The target was a DUF4123 domain-containing protein from Salinivibrio.

Target sequence: MNWLLVIDKNRVPDICQHCAEGNVEWIPLYRDTIWEPQLVNSPICAKVSEEDSVYQRWLTEPQWASSGVVFAMPEHLDIFEQVSSLQANITVFDENQRQYLLRFYSPKTLLHLASLCDQTVLMSLLQTAHYAYISPAFSEFSDATQLIFNPRKGTEVDTVYLPISIVEELLA

Starting minibinder sequence: DEKLMKEVAEVVGELEKLVETEEGAEVLFLIYFEMNPKENTILVEVQYRDEKGKKKKYIKKKKVKN

Predicted complex (target, then binder):
């Protein structure tokens, strides 16, 4: 199981330093996307394991816990393929083809979506991931919260479409 | 159009800095953007709720210089 932590660098500005100190592989989410001009504001995608201090901080520190989501990626994907899969979530569309930046790596965003809709939208945000975790330090559960499950194994990267009703709730 | 998209990204980047606070994190789920090549303009929009729960809107429309 390959865990990819996608974490907001604006909220955790020392994330890259912690990855370097922990010998944790990472790349920016916006790399090689239309958002690359804002790489300085890009979330960081870090390949973590249970032993990494980066992961342990995400499990326990409130600021880290509220700033990122862990995606469980297929073992056969390398870090570039894992990130490329999730990059499809950055720019999403509504039924009228209007474009939006979606902060899908925010646990508040995922919980909000979970409260608003069936699992179809949440499952589309997994892309090739098997499931997503929200930190117990954020969710107040005693265990890491498995939020989303995708029964399709390692298959497809799809454009994300949001129903207009969901867009209106997210813009609220 | 790469020039318009660069300008969209710049405005969005300023909005993303709002997430450093808890108030910003509560409003920045989704950011609307559009580019109009014919008019050489961009539009960026986000909706949020103020401390009283009232819906508010941030809109930035910009004509991009050549």
């Amino acid at each position: 199981m390959n865990w990819l932590l996608v974490i907001d660098k604006n909220r955790v500005p020392d994330i890259c330093q912690h990855c370097a100190e922990g010998n944790v592989e990472w790349i920016p989410l916006y790399r090689d996307t239309i958002w690359e001009p804002q790489l300085v504001n890009s979330p960081i995608c870090a390949k973590v394991s249970e032993e990494d201090s980066v992961y342990q901080r995400w499990l326990t520190e409130p600021q880290w816990a509220s700033s990122g989501v862990v995606f469980a990626m297929p073992e056969h994907l390398d870090i570039f393929e894992q990130v490329s899969s999730l990059q499809a979530n950055i720019t999403v569309f509504d039924e009228n083809q209007r474009q939006y930046l979606l902060r899908f790596y925010s646990p508040k965003t995922l919980l909000h979506l979970a409260s608003l809709c069936d699992q179809t939208v949440l499952m589309s945000l997994l892309q090739t991931a098997h499931y997503a975790y929200i930190s117990p330090a954020f969710s107040e559960f005693s265990d890491a919260t498995q939020l989303i499950f995708n029964p399709r194994k390692g298959t497809e990267v799809d454009t994300v479409y949001l129903p207009i009703s969901i867009v209106e709730e997210l813009l609220a | 159009d790469e020039k318009l998209m660069k300008e969209v990204a710049e405005v969005v980047g300023e909005l993303e800095k709002l997430v450093e606070t808890e108030e910003g994190a509560e409003v920045l789920f989704l950011i609307y953007f559009e580019m109009n090549p014919k008019e050489n303009t961009i539009l960026v929009e986000v909706q949020y709720r103020d401390e009283k729960g009232k819906k508010k809107k941030y809109i930035k429309k910009k004509k991009v210089k050549n």

All structures and effects described here were computed rather than measured in experiments.

With Phe33Val, the binder was predicted to grip the target far less well. Phe33, on the binder's first strand, had rested against the target's Trp35, Thr91, Gln99 and Tyr100 and paired its backbone with Gln99. The valine design could not be placed reliably, suggesting that a short, branched side chain could not fill this site.

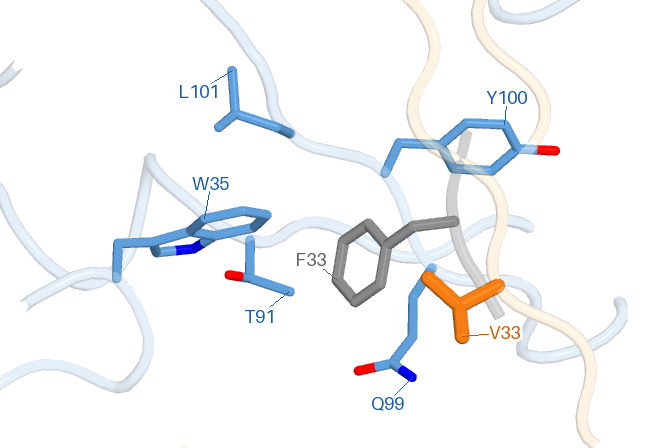
Phe33Val laid onto the earlier pose, with the old side chain gray, the new one orange, and target Trp35, Thr91, Gln99, Tyr100 and Leu101 blue. Throughout, dashed lines are the polar contacts of just the one model drawn; the description keeps to bonds found in a majority of the models.

Introducing Phe29Gly gave tighter predicted binding. This loop position gave up its contacts with the target's Lys108, Thr109, His112 and Leu170 but kept its backbone hydrogen bond to Arg103, and the binder's Ala25 gained another to that arginine. Glycine may have let the loop settle more comfortably. This variant became the working design.

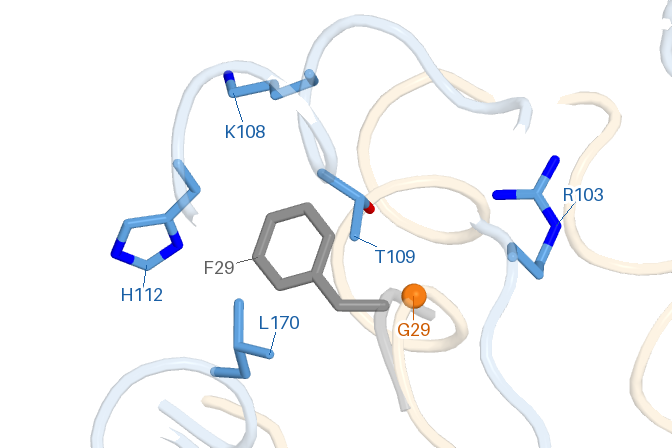
Phe29Gly beside target Arg103, Lys108, Thr109, His112 and Leu170.

Phe33Ser rendered the modelled binder far less adherent. No dependable bound arrangement emerged, presumably because a small polar side chain could not replace the ring between the target's Trp35 and Tyr100.

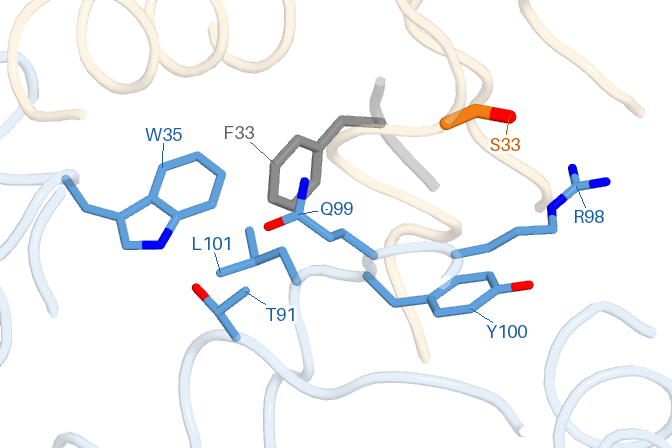
Phe33Ser laid onto the earlier pose, near target Trp35, Thr91, Gln99 and Tyr100.

The Phe33Leu design was predicted to bind less tightly than the working design. Leucine preserved the backbone pairing and most contacts, but touched the target's Leu101 instead of Thr91. The binder's helical Lys6 and Val8 also lost target Pro37 and Trp35, respectively. Aliphatic bulk seemed only a partial substitute for the ring.

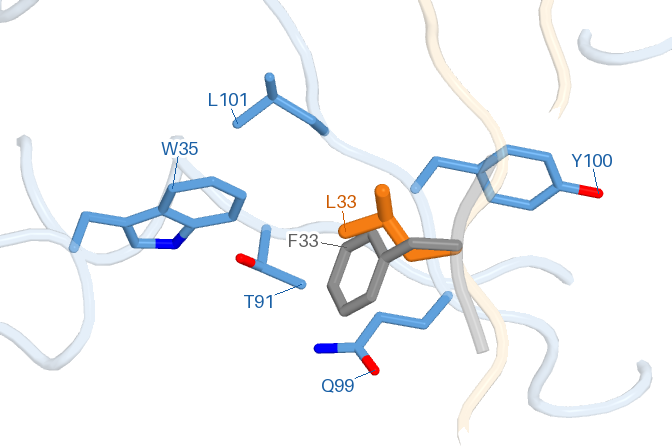
Phe33Leu among target Trp35, Thr91, Tyr100 and Leu101.

Ile31Asn came out far looser in the prediction. This first-strand position kept its backbone hydrogen bond with the target's Leu101 but no longer packed against it, while the binder's Val19 parted from target Asn10 and Arg11. A polar amide was probably a poor neighbor for the leucine.

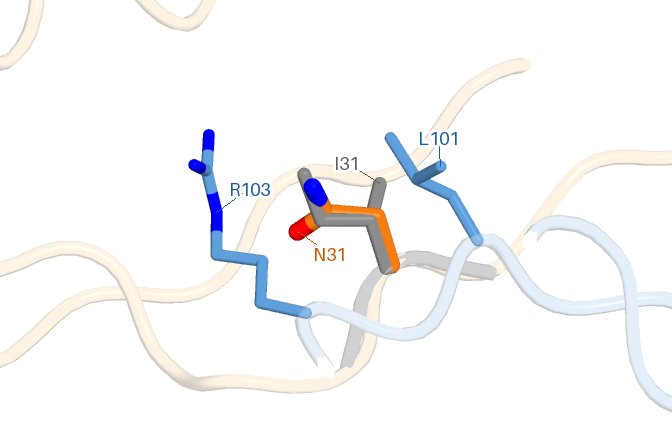
Ile31Asn with target Leu101 and Arg103.

For Phe33Met, computed binding was weakened relative to the working design. Like leucine, methionine reached the target's Leu101 and missed Thr91, and the binder's Val8 again lost target Trp35. A flexible hydrophobic chain apparently fitted less well than a flat ring, and Phe33 was retained.

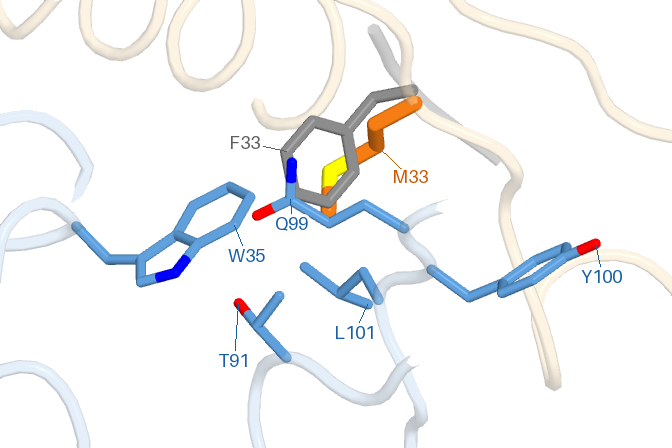
Phe33Met among target Trp35, Thr91, Tyr100 and Leu101.

With Met35Tyr, the binder's predicted grip was about the same. Methionine, further along the first strand, had only grazed the target's Gln99, and tyrosine found no lasting partner. The binder's Val19 lost target Asn10 and Arg11 here too, so that loss need not be costly. The edit was not kept.

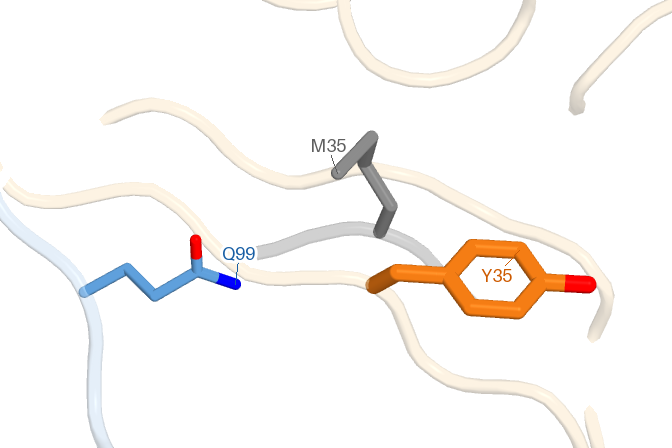
Met35Tyr near target Gln99.

Introducing Val19Tyr loosened predicted binding. In the binder's helix, valine had lain against the target's Asn10, Arg11 and Arg103, with a backbone hydrogen bond to Arg11. Tyrosine retained only Arg103, although the binder's Glu20 took up a backbone bond to target Arg11. The ring may have been too large to sit as valine did.

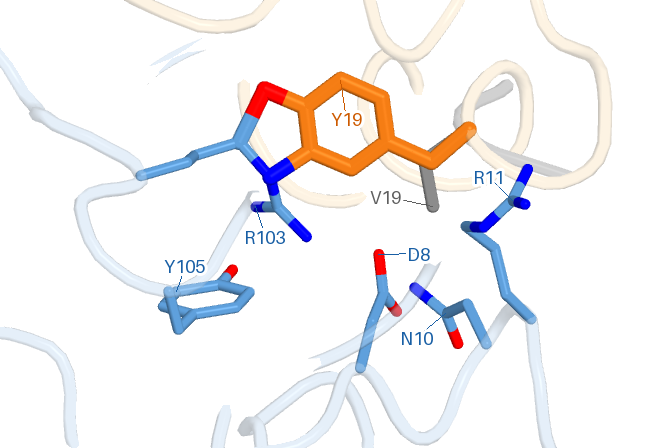
Val19Tyr near target Asn10, Arg11 and Arg103.

Val8Phe left the binder with a much weaker computed hold. This helix position still met the target's Trp35 and now reached Gln38, while the binder's Val19 lost target Arg103. The extra bulk may have displaced the helix, though the contacts did not fully explain so large a penalty.

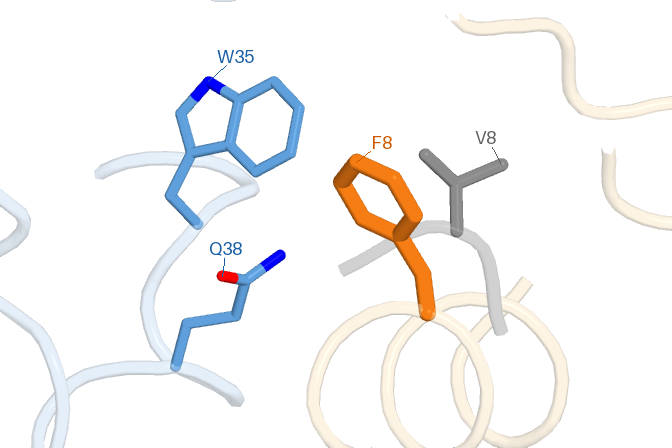
Val8Phe beside target Trp35 and Gln38.

The Leu28Arg design was expected to bind far less tightly than the working design. The loop leucine had merely brushed the target's Arg103, whereas arginine hydrogen-bonded to the backbone of target Leu170. That bond may not have repaid the cost of bringing another positive charge near Arg103.

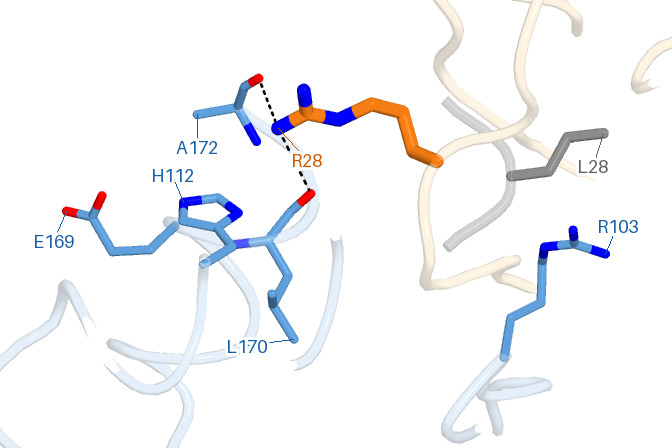
Leu28Arg near target Arg103, His112, Glu169 and Leu170.

Val27Pro registered as tighter in the prediction. Valine had made no persistent contact, but proline lay against the target's Arg103, and the binder's neighboring Leu28 reached target Leu171. Proline's restricted backbone plausibly steadied the loop in a suitable shape, even as the binder's Val19 left target Asn10 and Arg11. The edit joined Phe29Gly in the working design.

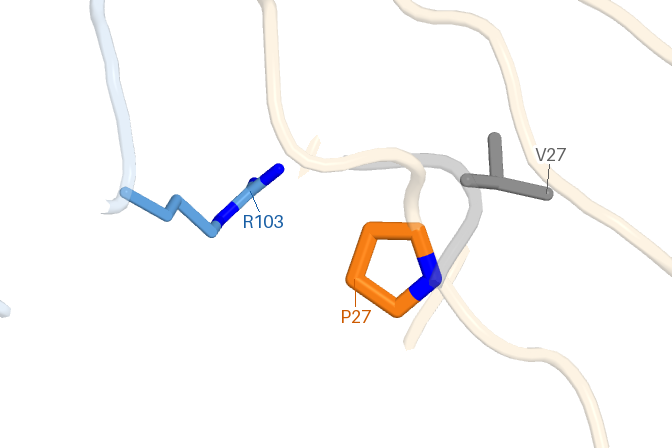
Val27Pro beside target Arg103.

For Glu20Tyr, computed binding improved, and the edit was carried forward. The helix glutamate had touched and hydrogen-bonded to the target's Asn10. Tyrosine spread across target Asp8, Asn10 and Arg11, forming hydrogen bonds to Asp8 and Arg103. Either these contacts or the removal of a negative charge near Asp8 could have accounted for the gain.

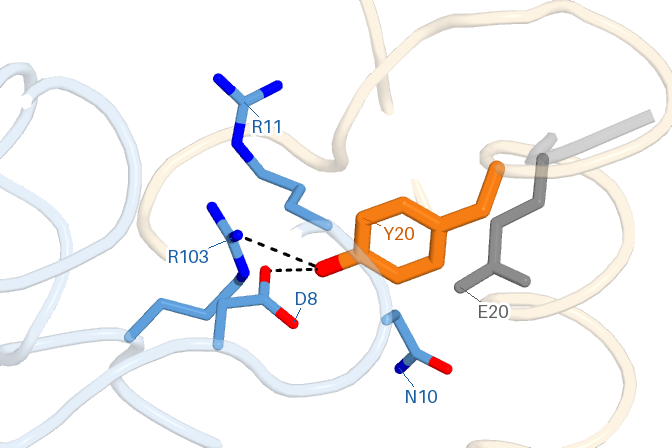
Glu20Tyr with target Asp8, Asn10, Arg11 and Arg103.

With Gly29Ile, the modelled binder gripped far more weakly. Isoleucine kept the backbone bond to the target's Arg103 and added contact with Thr109, but the binder's Tyr20 lost its hydrogen bond to that arginine. Since phenylalanine had also fared worse than glycine, this position seemed to need minimal bulk or glycine's backbone freedom.

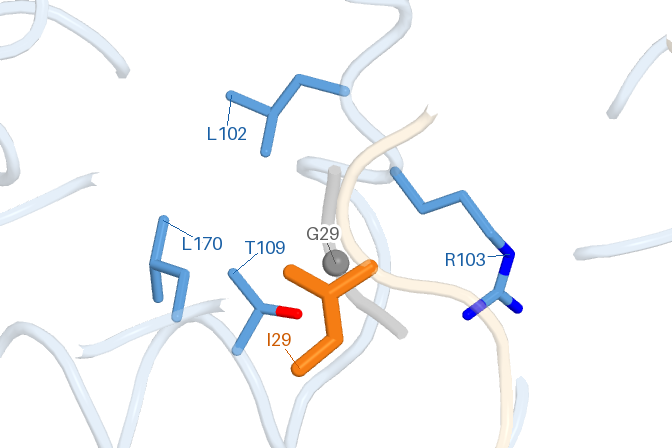
Gly29Ile near target Leu102, Arg103, Thr109 and Leu170.

Introducing Tyr20Ala left predicted binding roughly steady. Alanine gave up the tyrosine's hydrogen bonds and only skimmed the target's Asn10, while the binder's Glu16 gained a salt bridge to target Arg103. The earlier gain may therefore have owed more to removing glutamate than to adding a ring, although new helix contacts could have compensated. Tyr20 stayed.

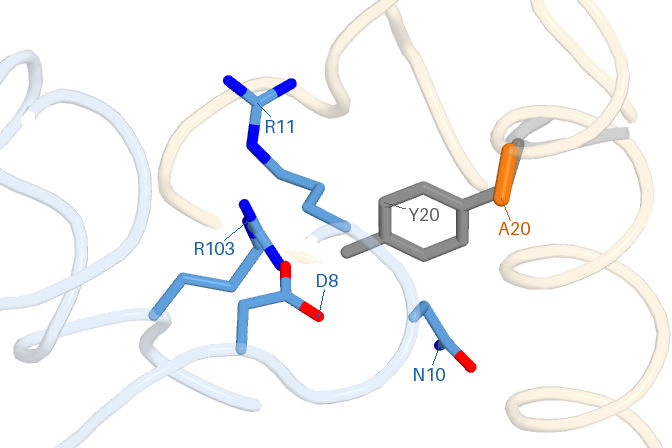
Tyr20Ala with target Asp8, Asn10, Arg11 and Arg103.

Leu28Ala made the modelled binder neither appreciably more nor less adherent. Alanine still touched the target's Leu171, and the binder's Gly29 gained a backbone bond to target Leu170. A large side chain thus appeared unnecessary at this loop position, though leucine was kept.

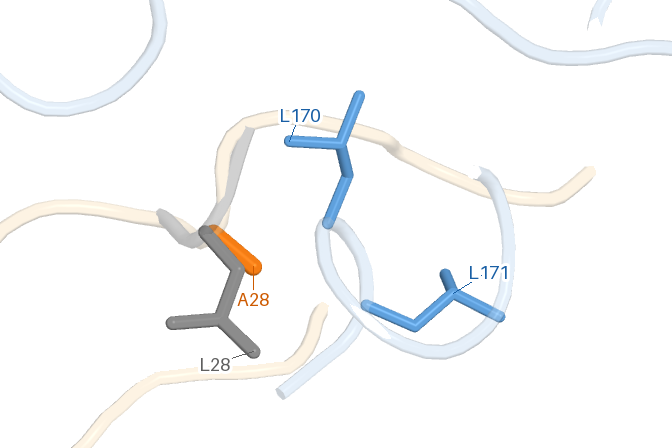
Leu28Ala beside target Leu170 and Leu171.

The Glu45Lys design was predicted to bind about as tightly as the working design. Neither residue at this second-strand position engaged the target consistently, which probably explained why reversing the charge mattered little. Glutamate remained.

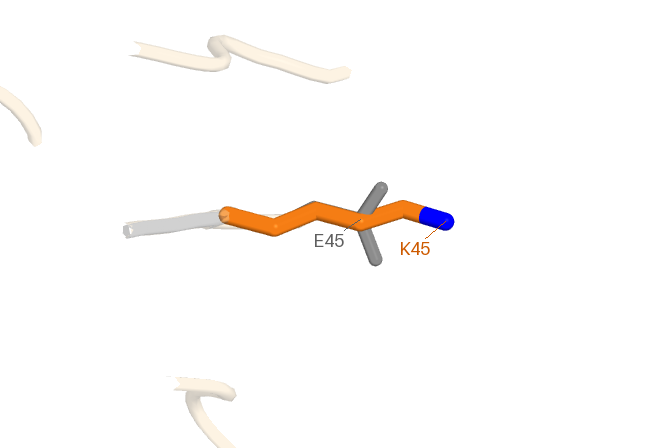
Glu45Lys, with no target residue close enough to draw.

Glu22Lys was likewise hard to distinguish from the working design in predicted binding. This helix glutamate had formed a salt bridge with the target's Arg11 in the starting design, but by now it had no stable partner. Lysine found none either and was not adopted.

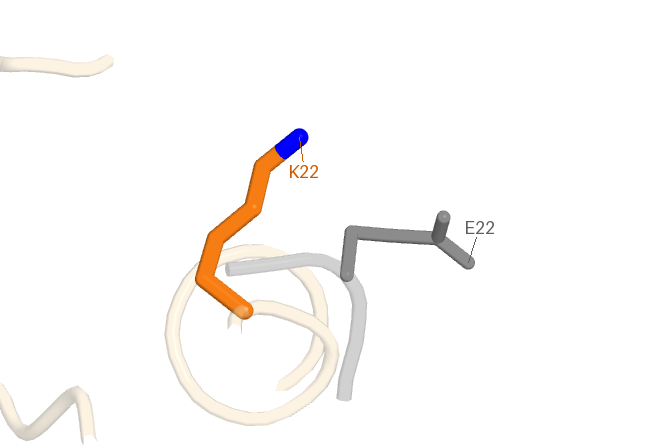
Glu22Lys, with no target residue within drawing range.

For Ile31Tyr, computed binding was essentially unchanged. Tyrosine preserved both the backbone bond and the packing with the target's Leu101, and also touched Arg103. Set beside the asparagine result, this suggested that nonpolar surface mattered more here than exact shape. Isoleucine was retained.

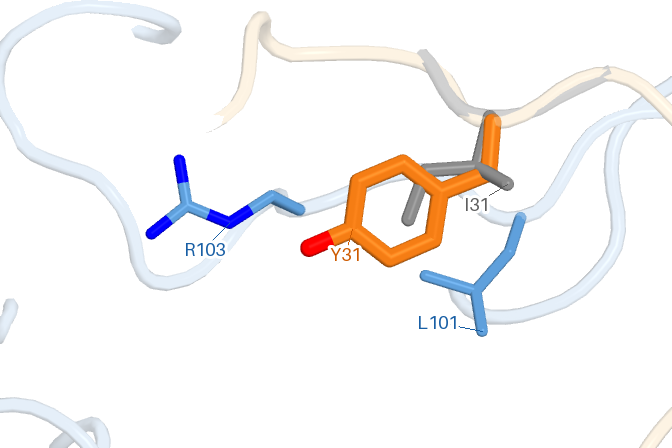
Ile31Tyr with target Leu101 and Arg103.

With Tyr32Phe, the binder was expected to grip about equally well. Either ring at this first-strand position lay against the target's Arg98 and Tyr100, so the hydroxyl appeared dispensable. The edit was not carried forward.

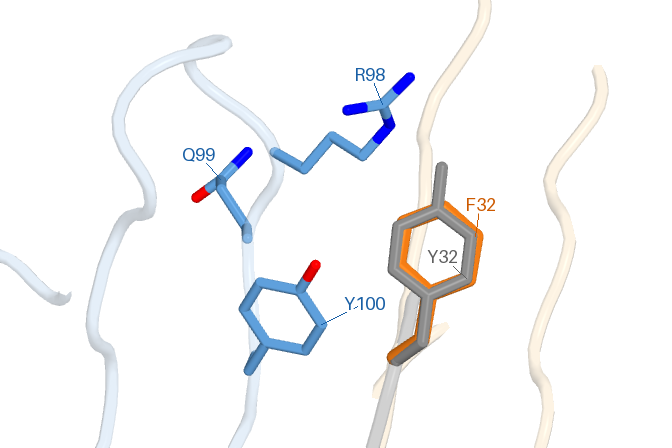
Tyr32Phe beside target Arg98, Gln99 and Tyr100.

The best design overall carried Glu20Tyr + Val27Pro + Phe29Gly. It was predicted to bind far better than the starting design, and its interface was modelled with confidence.

Final sequence: DEKLMKEVAEVVGELEKLVYTEEGAEPLGLIYFEMNPKENTILVEVQYRDEKGKKKKYIKKKKVKN

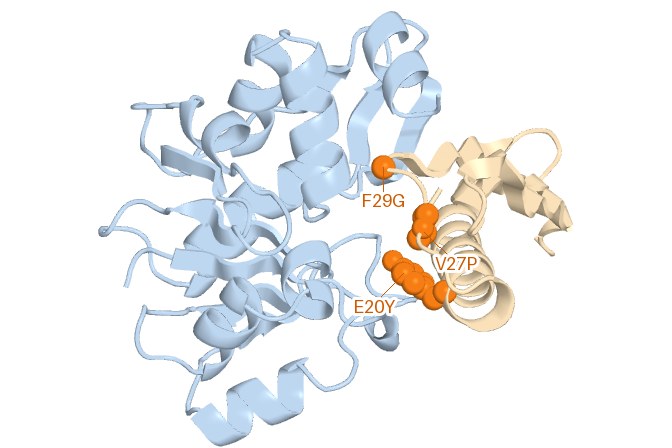
The whole final complex, with the target pale blue, the binder pale orange, and side chains that differ from the start as orange spheres.

Taken together, the predictions favored a binder whose first strand paired with the target's backbone, Ile31 with target Leu101 and Phe33 with target Gln99. Position 33 did best with phenylalanine, losing ground with leucine or methionine and much more with valine or serine. Position 31 accepted isoleucine or tyrosine but not asparagine, and position 32 accepted either aromatic ring tried. The binder's Leu30, never varied, occupied a hydrophobic patch that included target Tyr100, Leu102, Val167 and Leu171.

In the preceding loop, which ran along the target's Arg103, the predictions favored proline at 27, a nonpolar residue at 28 and glycine at 29, and disfavored arginine at 28 or bulk at 29. On the binder's helix, Met5, Val8, Ala9 and Val12 covered target Trp35. Valine was preferred to the aromatic residues tried at 8 and 19, and position 20 did well with uncharged tyrosine or alanine in place of glutamate. Positions 22, 35 and 45 were indifferent to the edits tried. Added contacts alone were a poor guide, since several larger side chains reached new target residues while predicted binding fell.